# Shaping a minibinder against a Crp/Fnr regulator

The surface to be covered is a largely hydrophobic helix at the start of the target chain, with a more polar patch beside it. It belongs to a transcriptional regulator of the Crp/Fnr family, and the binder is a three-helix protein of 63 residues.

Target sequence: MIRIIRKALCWYLYMDWQALISGQPTLAHVPESLRQRAEPWDLEAGEQLFRIGGSIHAVFTVINGEVRLTRRDRNGTEVVLQRSRGGFFAEASLNSKAYHCDAVAAEKSTLLRFPLQAFRLALAEDAGFRDAWMTHLAREVRKLRAQCERLSLHSAAERVLHYLESEGSDGSVALTQTRKAWAAELGLSHEALYRTLKKLQEDAVIQIDGNEVTVRDRFRPNC

Starting binder: SKREKLEQLMLDFIEEYRNGNYPENKRLFREIRKDVKKIDSEELEELAEMIEMLFERSERLSQ

Folding the sequences together gives this model.
């Protein structure tokens, strides 16, 4: 029991917020009163953080690893709504009674957990944090709009190319997910993604080098 | 036992600290401080000092 108590106390006393902020600058805006309520939350690959219909008690941010928000469509196909590798997610939960999606760790992950009531109080009392939160929400809206546009595309090839332009830098993406996980993010079966990538490579539309996927310049929208 | 009671009070403090329950943290801190004096344990005294540091930090921020 003493080892458990010591570990928890050391976390709260000696958590290095400067190191956390260096890895994720958005944490600089979290006020001290909310920082004190943060606790580490470790997930193994495939571990579920919350499920659709679950009660909401906390706000989470990703420090290391990846969390995905998902739902199943009417055909049982898993659709990735959001992929988070650094930052807050499930922000709509601040004003909901229950989660409207599942959250799953795509790999071994470390999160910070903030109690919901403390998070709401910090937003109510700290204008700087509130302004930073609004900026964060605006960024997430822009990302979601890009994903909505991608999912409205009819072909797998269009979805792949849109992803590379919207999520990449100059048409290049360093993928951190498996092909199966990437397929789910695009709303595709694993087989459909495999066939699509093979054809795009054969046609010299994309180049794949290990984890890096690049759209050839003459196939990019602004060229 | 007195030791087990004190360890449970420390766990309760940590849980209420996570929940931001300042009035309960204040009550628990005072109980811990009182009870640790009755126990001859260097380890538990050290943990009680760490709890005091957290409580004082929380108290300063509530001002």
């Amino acid at each position: 029991m003493i080892r458990i108590i010591r570990k928890a106390l050391c976390w709260y006393l000696y958590m290095d917020w400067q190191a956390l902020i260096s890895g994720q600058p958005t944490l600089a805006h979290v006020p001290e009163s909310l920082r004190q309520r943060a606790e580490p939350w470790d997930l193994e690959a495939g571990e579920q953080l919350f499920r659709i219909g679950g009660s909401i008690h906390a706000v989470f941010t990703v420090i290391n690893g990846e969390v995905r928000l998902t739902r199943r469509d009417r055909n049982g196909t898993e659709v990735v709504l959001q992929r988070s590798r650094g930052g807050f997610f499930a922000e709509a939960s601040l004003n909901s009674k229950a989660y409207h999606c599942d959250a799953v760790a795509a790999e071994k992950s470390t999160l910070l957990r903030f109690p919901l009531q403390a998070f709401r109080l910090a937003l109510a009392e700290d204008a700087g944090f509130r302004d930073a939160w609004m900026t964060h929400l605006a960024r997430e809206v822009r990302k979601l709009r890009a994903q909505c546009e991608r999912l409205s595309l009819h072909s797998a090839a269009e979805r792949v190319l849109h992803y590379l332009e919207s999520e990449g830098s100059d048409g290049s993406v360093a993928l951190t997910q498996t092909r199966k996980a990437w397929a789910a993010e695009l709303g595709l079966s694993h087989e459909a993604l495999y066939r699509t990538l093979k054809k795009l490579q054969e046609d010299a539309v994309i180049q794949i080098d290990g984890n890096e996927v690049t759209v050839r310049d003459r196939f990019r929208p602004n060229c | 036992s007195k030791r087990e009671k004190l360890e449970q009070l420390m766990l309760d403090f940590i849980e209420e600290y996570r929940n931001g329950n300042y009035p309960e943290n204040k009550r628990l801190f005072r109980e811990i401080r009182k009870d640790v004096k009755k126990i001859d344990s260097e380890e538990l005294e050290e943990l009680a000092e760490m709890i005091e540091m957290l409580f004082e930090r929380s108290e300063r921020l509530s001002q």

At the outset, binder helices 1 and 3 lie against the target's I2, I5, L9, Y12 and L13. Salt bridges join binder R18 to target E39 and binder E46 to target R6.

Each variant is built from the best design so far, the incumbent, and compared with it. All structures and outcomes are a model's predictions, not lab results.

## Y17→W + G20→E + L61→T

For binding the target, this trio is predicted to be detrimental. The incumbent rests Y17 against target Y12 and Q36, and L61 against target E32 and Q36, while G20 grazes target R37. The variant cannot be placed reliably, leaving the cause open, and the starting design stays.

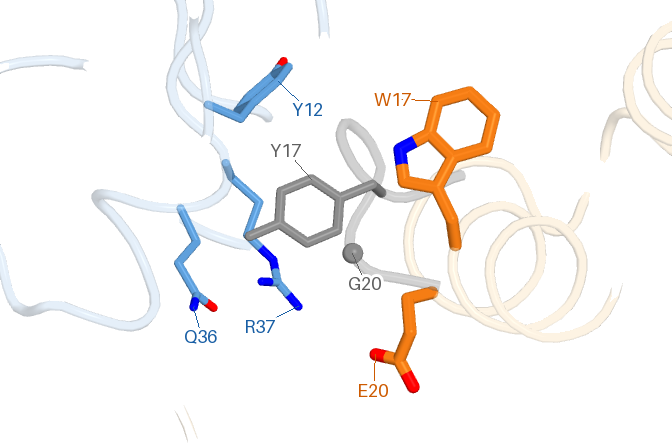
Y17→W and G20→E on the earlier pose near target Y12, Q36 and R37, with old side chains gray, new ones orange and target residues blue. Dashes in these pictures mark polar contacts in a single prediction; the text goes by what most predictions agree on, which may be fewer bonds.

## E7→T + M53→E

Relative to the incumbent, this pair makes the modelled interaction stronger. Binder position 7 still meets target M1 and I5, and position 53 still meets target L13, so the contacts do not explain the gain. Both substitutions carry forward.

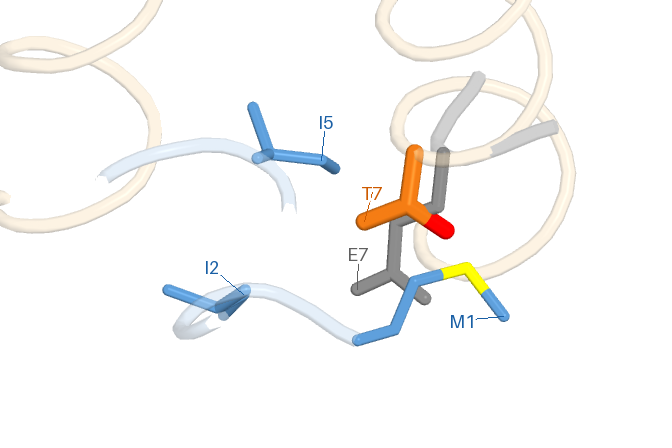
E7→T beside target M1, I2 and I5.

## T7→E + R18→F + F55→L

Predicted affinity shows a large improvement over the incumbent. Binder R18 gives up its hydrogen bonds to target Y12 and R37 and its salt bridge to target E39, and the new phenylalanine only brushes target I5. Neither the restored E7 nor L55 keeps hold of the target.

The binder shifts, however: its M10 moves from target I5 to I2, its L11 lets go, and its F13 settles onto target I5 and L9. Removing the arginine may free it to sit better, though no substitution is tested alone. All three carry forward.

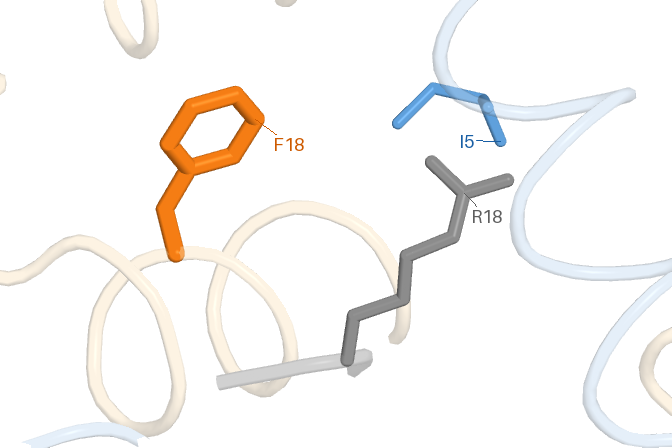
R18→F near target I5, with the old binder laid onto the new pose.

## E16→N + L61→A

The binding outlook here is likely neutral. Binder N16 keeps a backbone hydrogen bond to target R37 and replaces the salt bridge with a hydrogen bond, which may compensate. Binder A61 loses only a faint touch on target E32 and Q36. The incumbent stays.

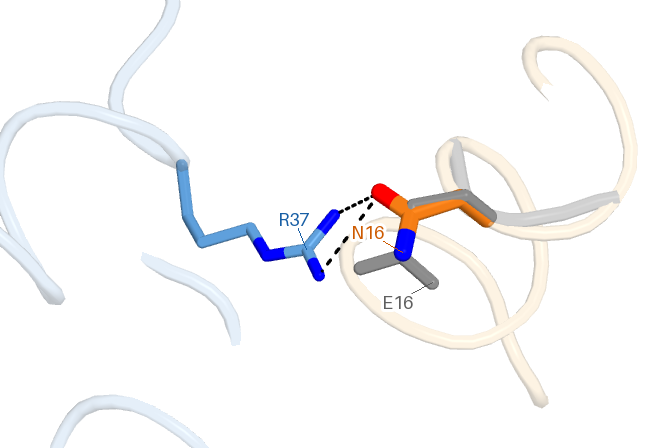
E16→N beside target R37.

## Y22→H + E46→R

As far as binding goes, these substitutions are predicted to be highly detrimental. Binder H22 preserves the tyrosine's contacts with target E39, W41 and R113, but binder R46 loses the salt bridge to target R6. Putting a positive charge near that arginine is the likelier culprit.

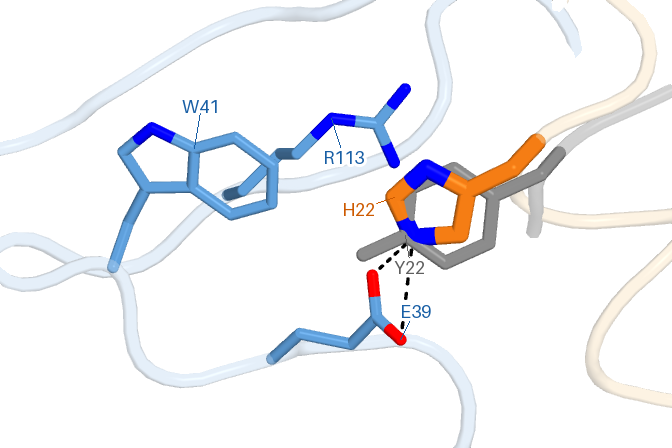
Y22→H among target E39, W41 and R113.

## N21→W + E24→L

This pair makes the computed interaction much weaker than the incumbent's. Binder N21 hydrogen-bonds to target Y12, R37 and E39. Tryptophan trades that network for contacts around target A58, F114 and P115, while binder L24 drops the salt bridge to target R113. Binder Y22 also loses target E39. Extra bulk seems a poor replacement for matched polar groups.

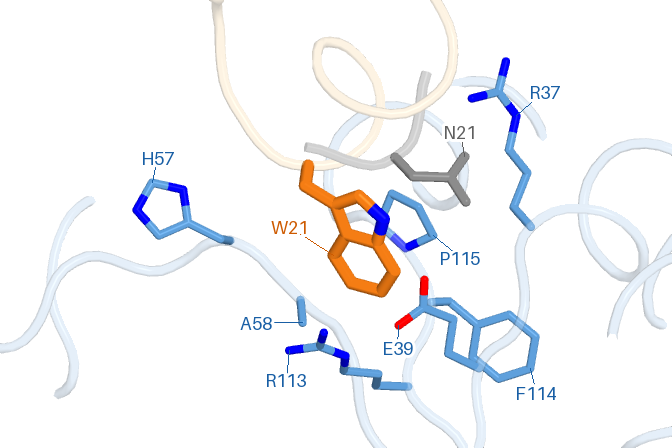
N21→W with target R37, E39, H57, A58, R113, F114 and P115.

## E16→D + L54→R

Expected affinity declines from the incumbent's. Binder D16 retains the salt bridge to target R37. Binder R54 leaves target L13, meets L9 and hydrogen-bonds to the backbone of Q36, while binder Y17 loses target I5 and Y12. The new bond may not repay the disturbed packing.

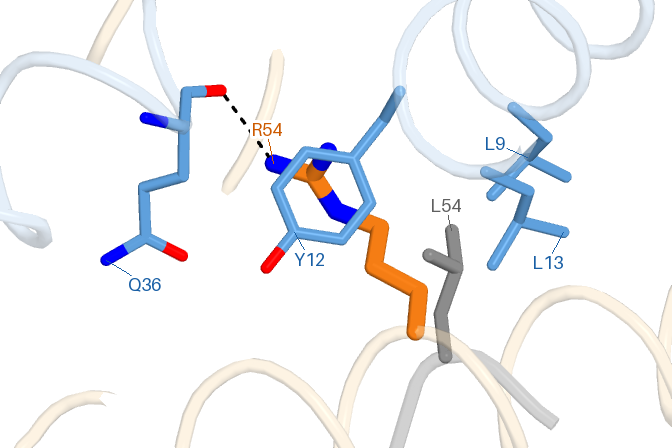
L54→R with target L9, Y12, L13 and Q36.

## F18→E + E31→W + D35→E

The binding forecast for this trio is strongly negative. In the incumbent, E31 leans on target M1, while F18 and D35 only skim the target helix. No dependable pose emerges, and those modest contacts do not explain so large a drop.

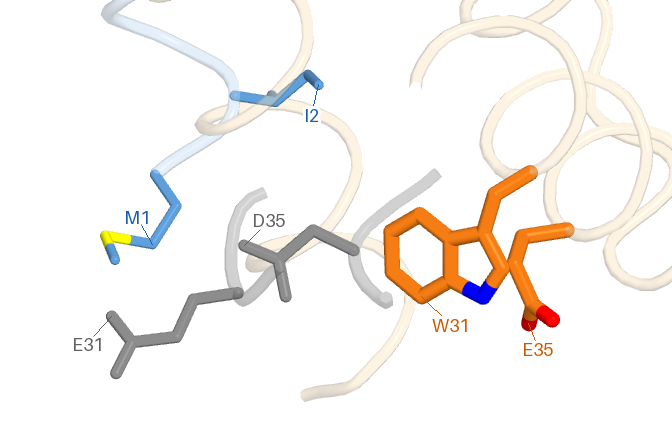
E31→W and D35→E laid onto the earlier pose near target M1 and I2.

## F18→I + M50→A

In the model, this pair is very harmful to binding. Binder M50 spans target L9, C10 and L13, whereas alanine reaches only L9. Binder I18 engages target Y12, R37 and E39, and the pose shifts, reviving some starting contacts and pulling binder F13 away. Either the lost packing or the shift could be responsible.

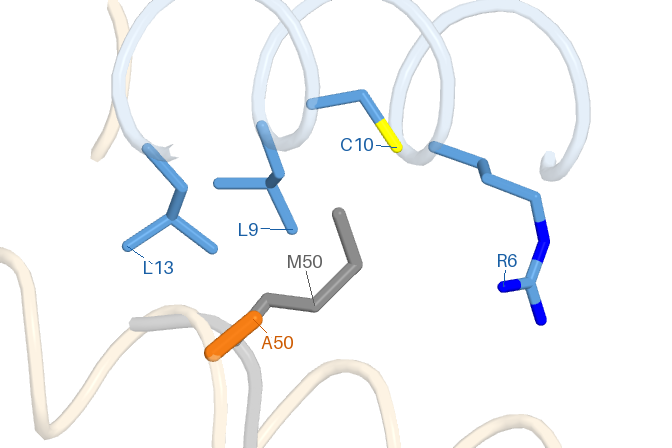
M50→A facing target R6, L9, C10 and L13.

## L47→Y + E53→N

Compared with the incumbent, this variant is expected to bind far more weakly. Binder L47 normally nestles against target R6 and L9, and binder E53 against target L13. Tyrosine may be too large for the leucine's space, but there is no trustworthy pose to check.

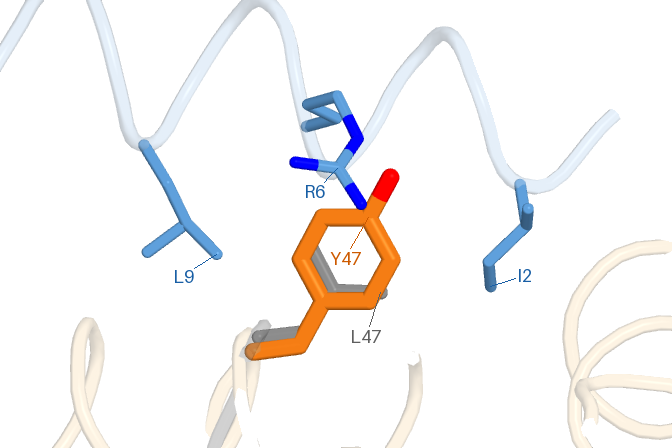
L47→Y superimposed on the earlier pose beside target I2, R6 and L9.

## F18→Y + E43→Q + E53→W

Computed affinity falls steeply from the incumbent's. Binder E43 forms a salt bridge to target R6, which neutral glutamine cannot reproduce. With the variant's placement uncertain, the larger side chains at binder positions 18 and 53 remain suspects too.

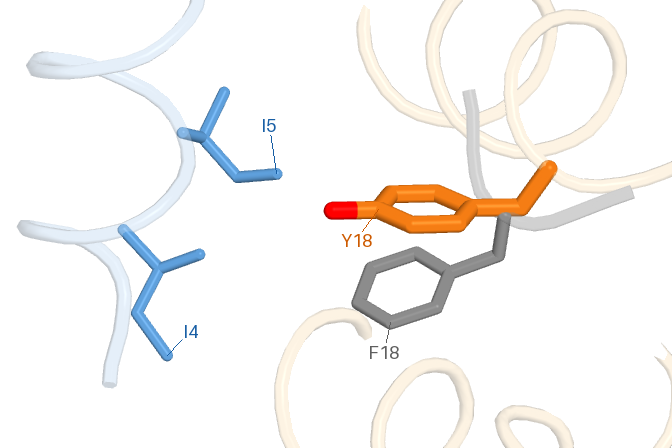
F18→Y on the earlier pose near target I4 and I5.

## F13→Y + E53→V

The predicted outlook for binding is sharply negative. Binder Y13 still covers target I5 and L9, and binder V53 still meets target L13. Elsewhere, binder N21 loses its hydrogen bond to target E39, and binder L28 and I32 lose target I4 and I5, respectively. A hydroxyl in this greasy patch may unsettle its neighbors, though valine could contribute.

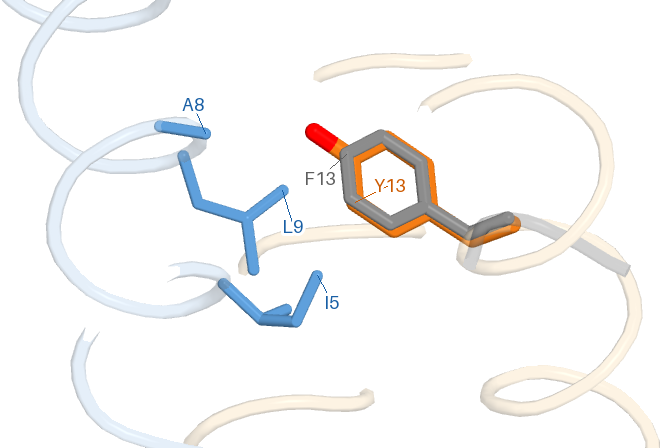
F13→Y against target I5, A8 and L9.

## Y22→M + E24→Y + L47→A

For target binding, this combination is modelled as severely detrimental. It removes the binder's hydroxyl at position 22 near target E39, the charge that pairs with target R113, and much of a side chain covering target L9. Any of these could matter, and no convincing pose separates them.

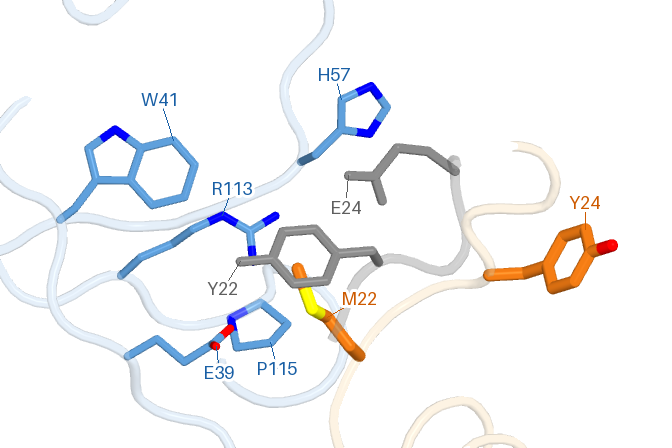
Y22→M and E24→Y on the earlier pose with target E39, W41, H57, R113 and P115.

## F13→L + E43→M + E53→Y

These substitutions leave the predicted interaction far weaker than the incumbent's. The binder loses its aromatic ring over target I5 and L9, along with a negative charge facing target R6. Both are plausible costs, although the bound arrangement is unresolved.

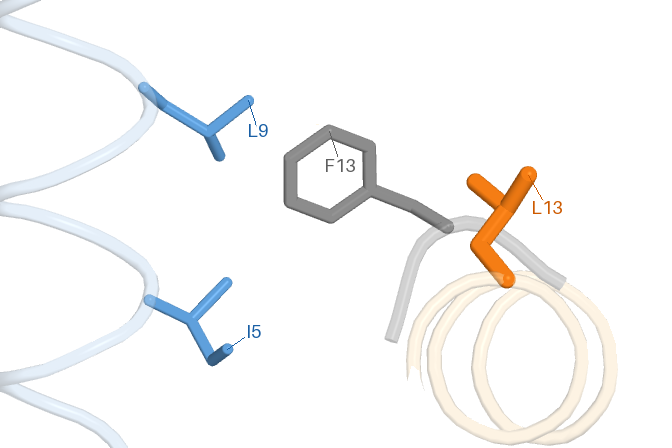
F13→L overlaid on the earlier pose at target I5 and L9.

## N21→D + I51→L

Modelled affinity drops far below the incumbent's. Aspartate lacks the donor group of binder N21 and would put a negative charge beside target E39. Leucine also reshapes binder position 51, which touches target L9. Repulsion is a reasonable guess, without a reliable structure to confirm it.

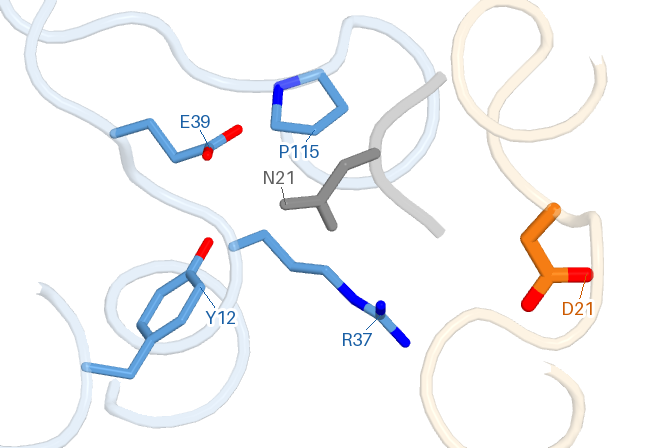
N21→D on the earlier pose among target Y12, R37, E39 and P115.

## E24→G + E46→D

The computed binding outlook is very poor. Glycine removes the binder side chain that reaches target H57 and R113, while aspartate keeps the charge facing target R6 but shortens its reach. Both salt bridges may suffer, though the model settles on no clear pose.

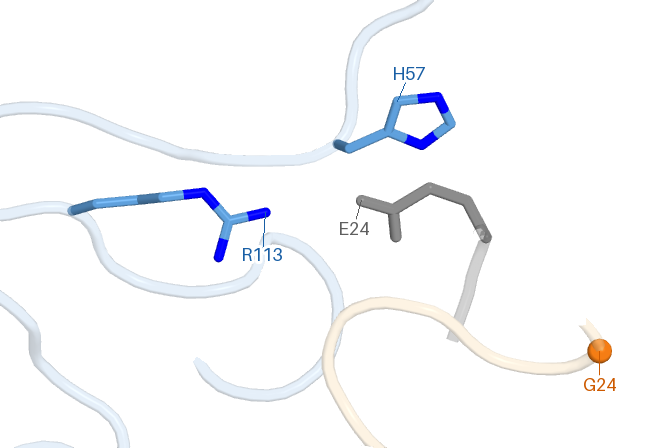
E24→G laid onto the earlier pose beside target H57 and R113.

## L28→W + L54→W

Where binding is concerned, this pair is expected to be very damaging. Binder W28 loses target I4 and only grazes M1, while binder W54 leaves target L13 for L9 and Q36. Binder N21 loses its hydrogen bonds to target Y12 and E39, suggesting that the big rings disturb the wider fit.

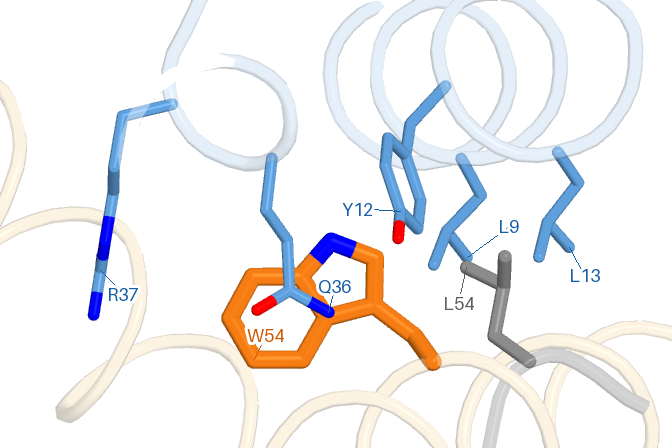
L54→W with target L9, Y12, L13, Q36 and R37.

## F13→L + F18→W + N21→D

Against the incumbent, this trio makes the predicted interaction much weaker. It shrinks the binder's cover over target I5 and L9 and again brings an acid toward target E39. The pose is uncertain, and although F13→L and N21→D both appear in earlier losing variants, neither is tested alone.

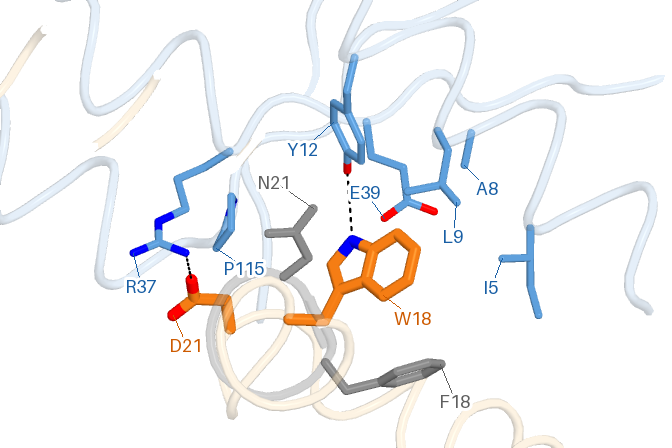
N21→D and F18→W with target I5, A8, L9, Y12, R37, E39 and P115.

## The final design

The best design overall is the T7→E + R18→F + F55→L variant. Because binder position 7 returns to glutamate, it differs from the start by R18→F + M53→E + F55→L. It is predicted to bind far better than the starting design, with a confidently modelled interface.

Final binder: SKREKLEQLMLDFIEEYFNGNYPENKRLFREIRKDVKKIDSEELEELAEMIEELLERSERLSQ

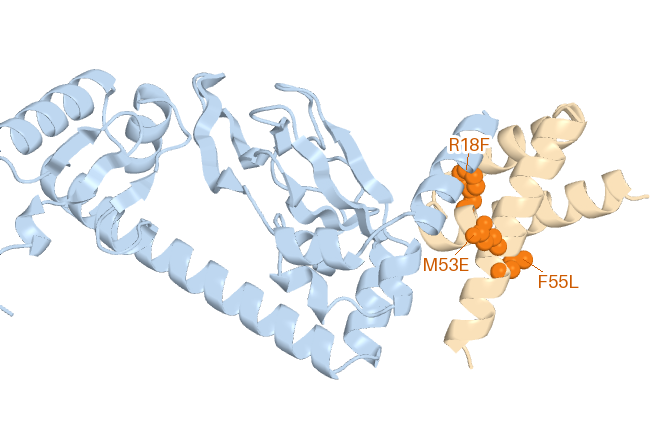
The whole final complex, with the target pale blue, the binder pale orange and side chains that differ from the start as orange spheres.

## What this target wants

The predictions favor close-fitting hydrophobic cover for the target's first helix. Binder F13, I14 and Y17 gather around target I5, binder L28 and I32 cover target M1 and I4, and binder L47, M50, I51 and L54 line the stretch from target L9 to L13.

Around that core, they favor matched polar partners: a neutral amide at binder 21 for target Y12, R37 and E39, a hydrogen-bonding ring at binder 22, and glutamates at binder 24 for target R113 and at binder 43 and 46 for target R6. Binder positions 16 and 61 look more forgiving. Phenylalanine at binder 18 accompanies the preferred pose despite making little contact.

Since substitutions always come in groups, the cautions are inferences. The predictions argue against enlarging or trimming the core side chains, removing the salt-bridging glutamates, and placing like charges next to target R6 or E39.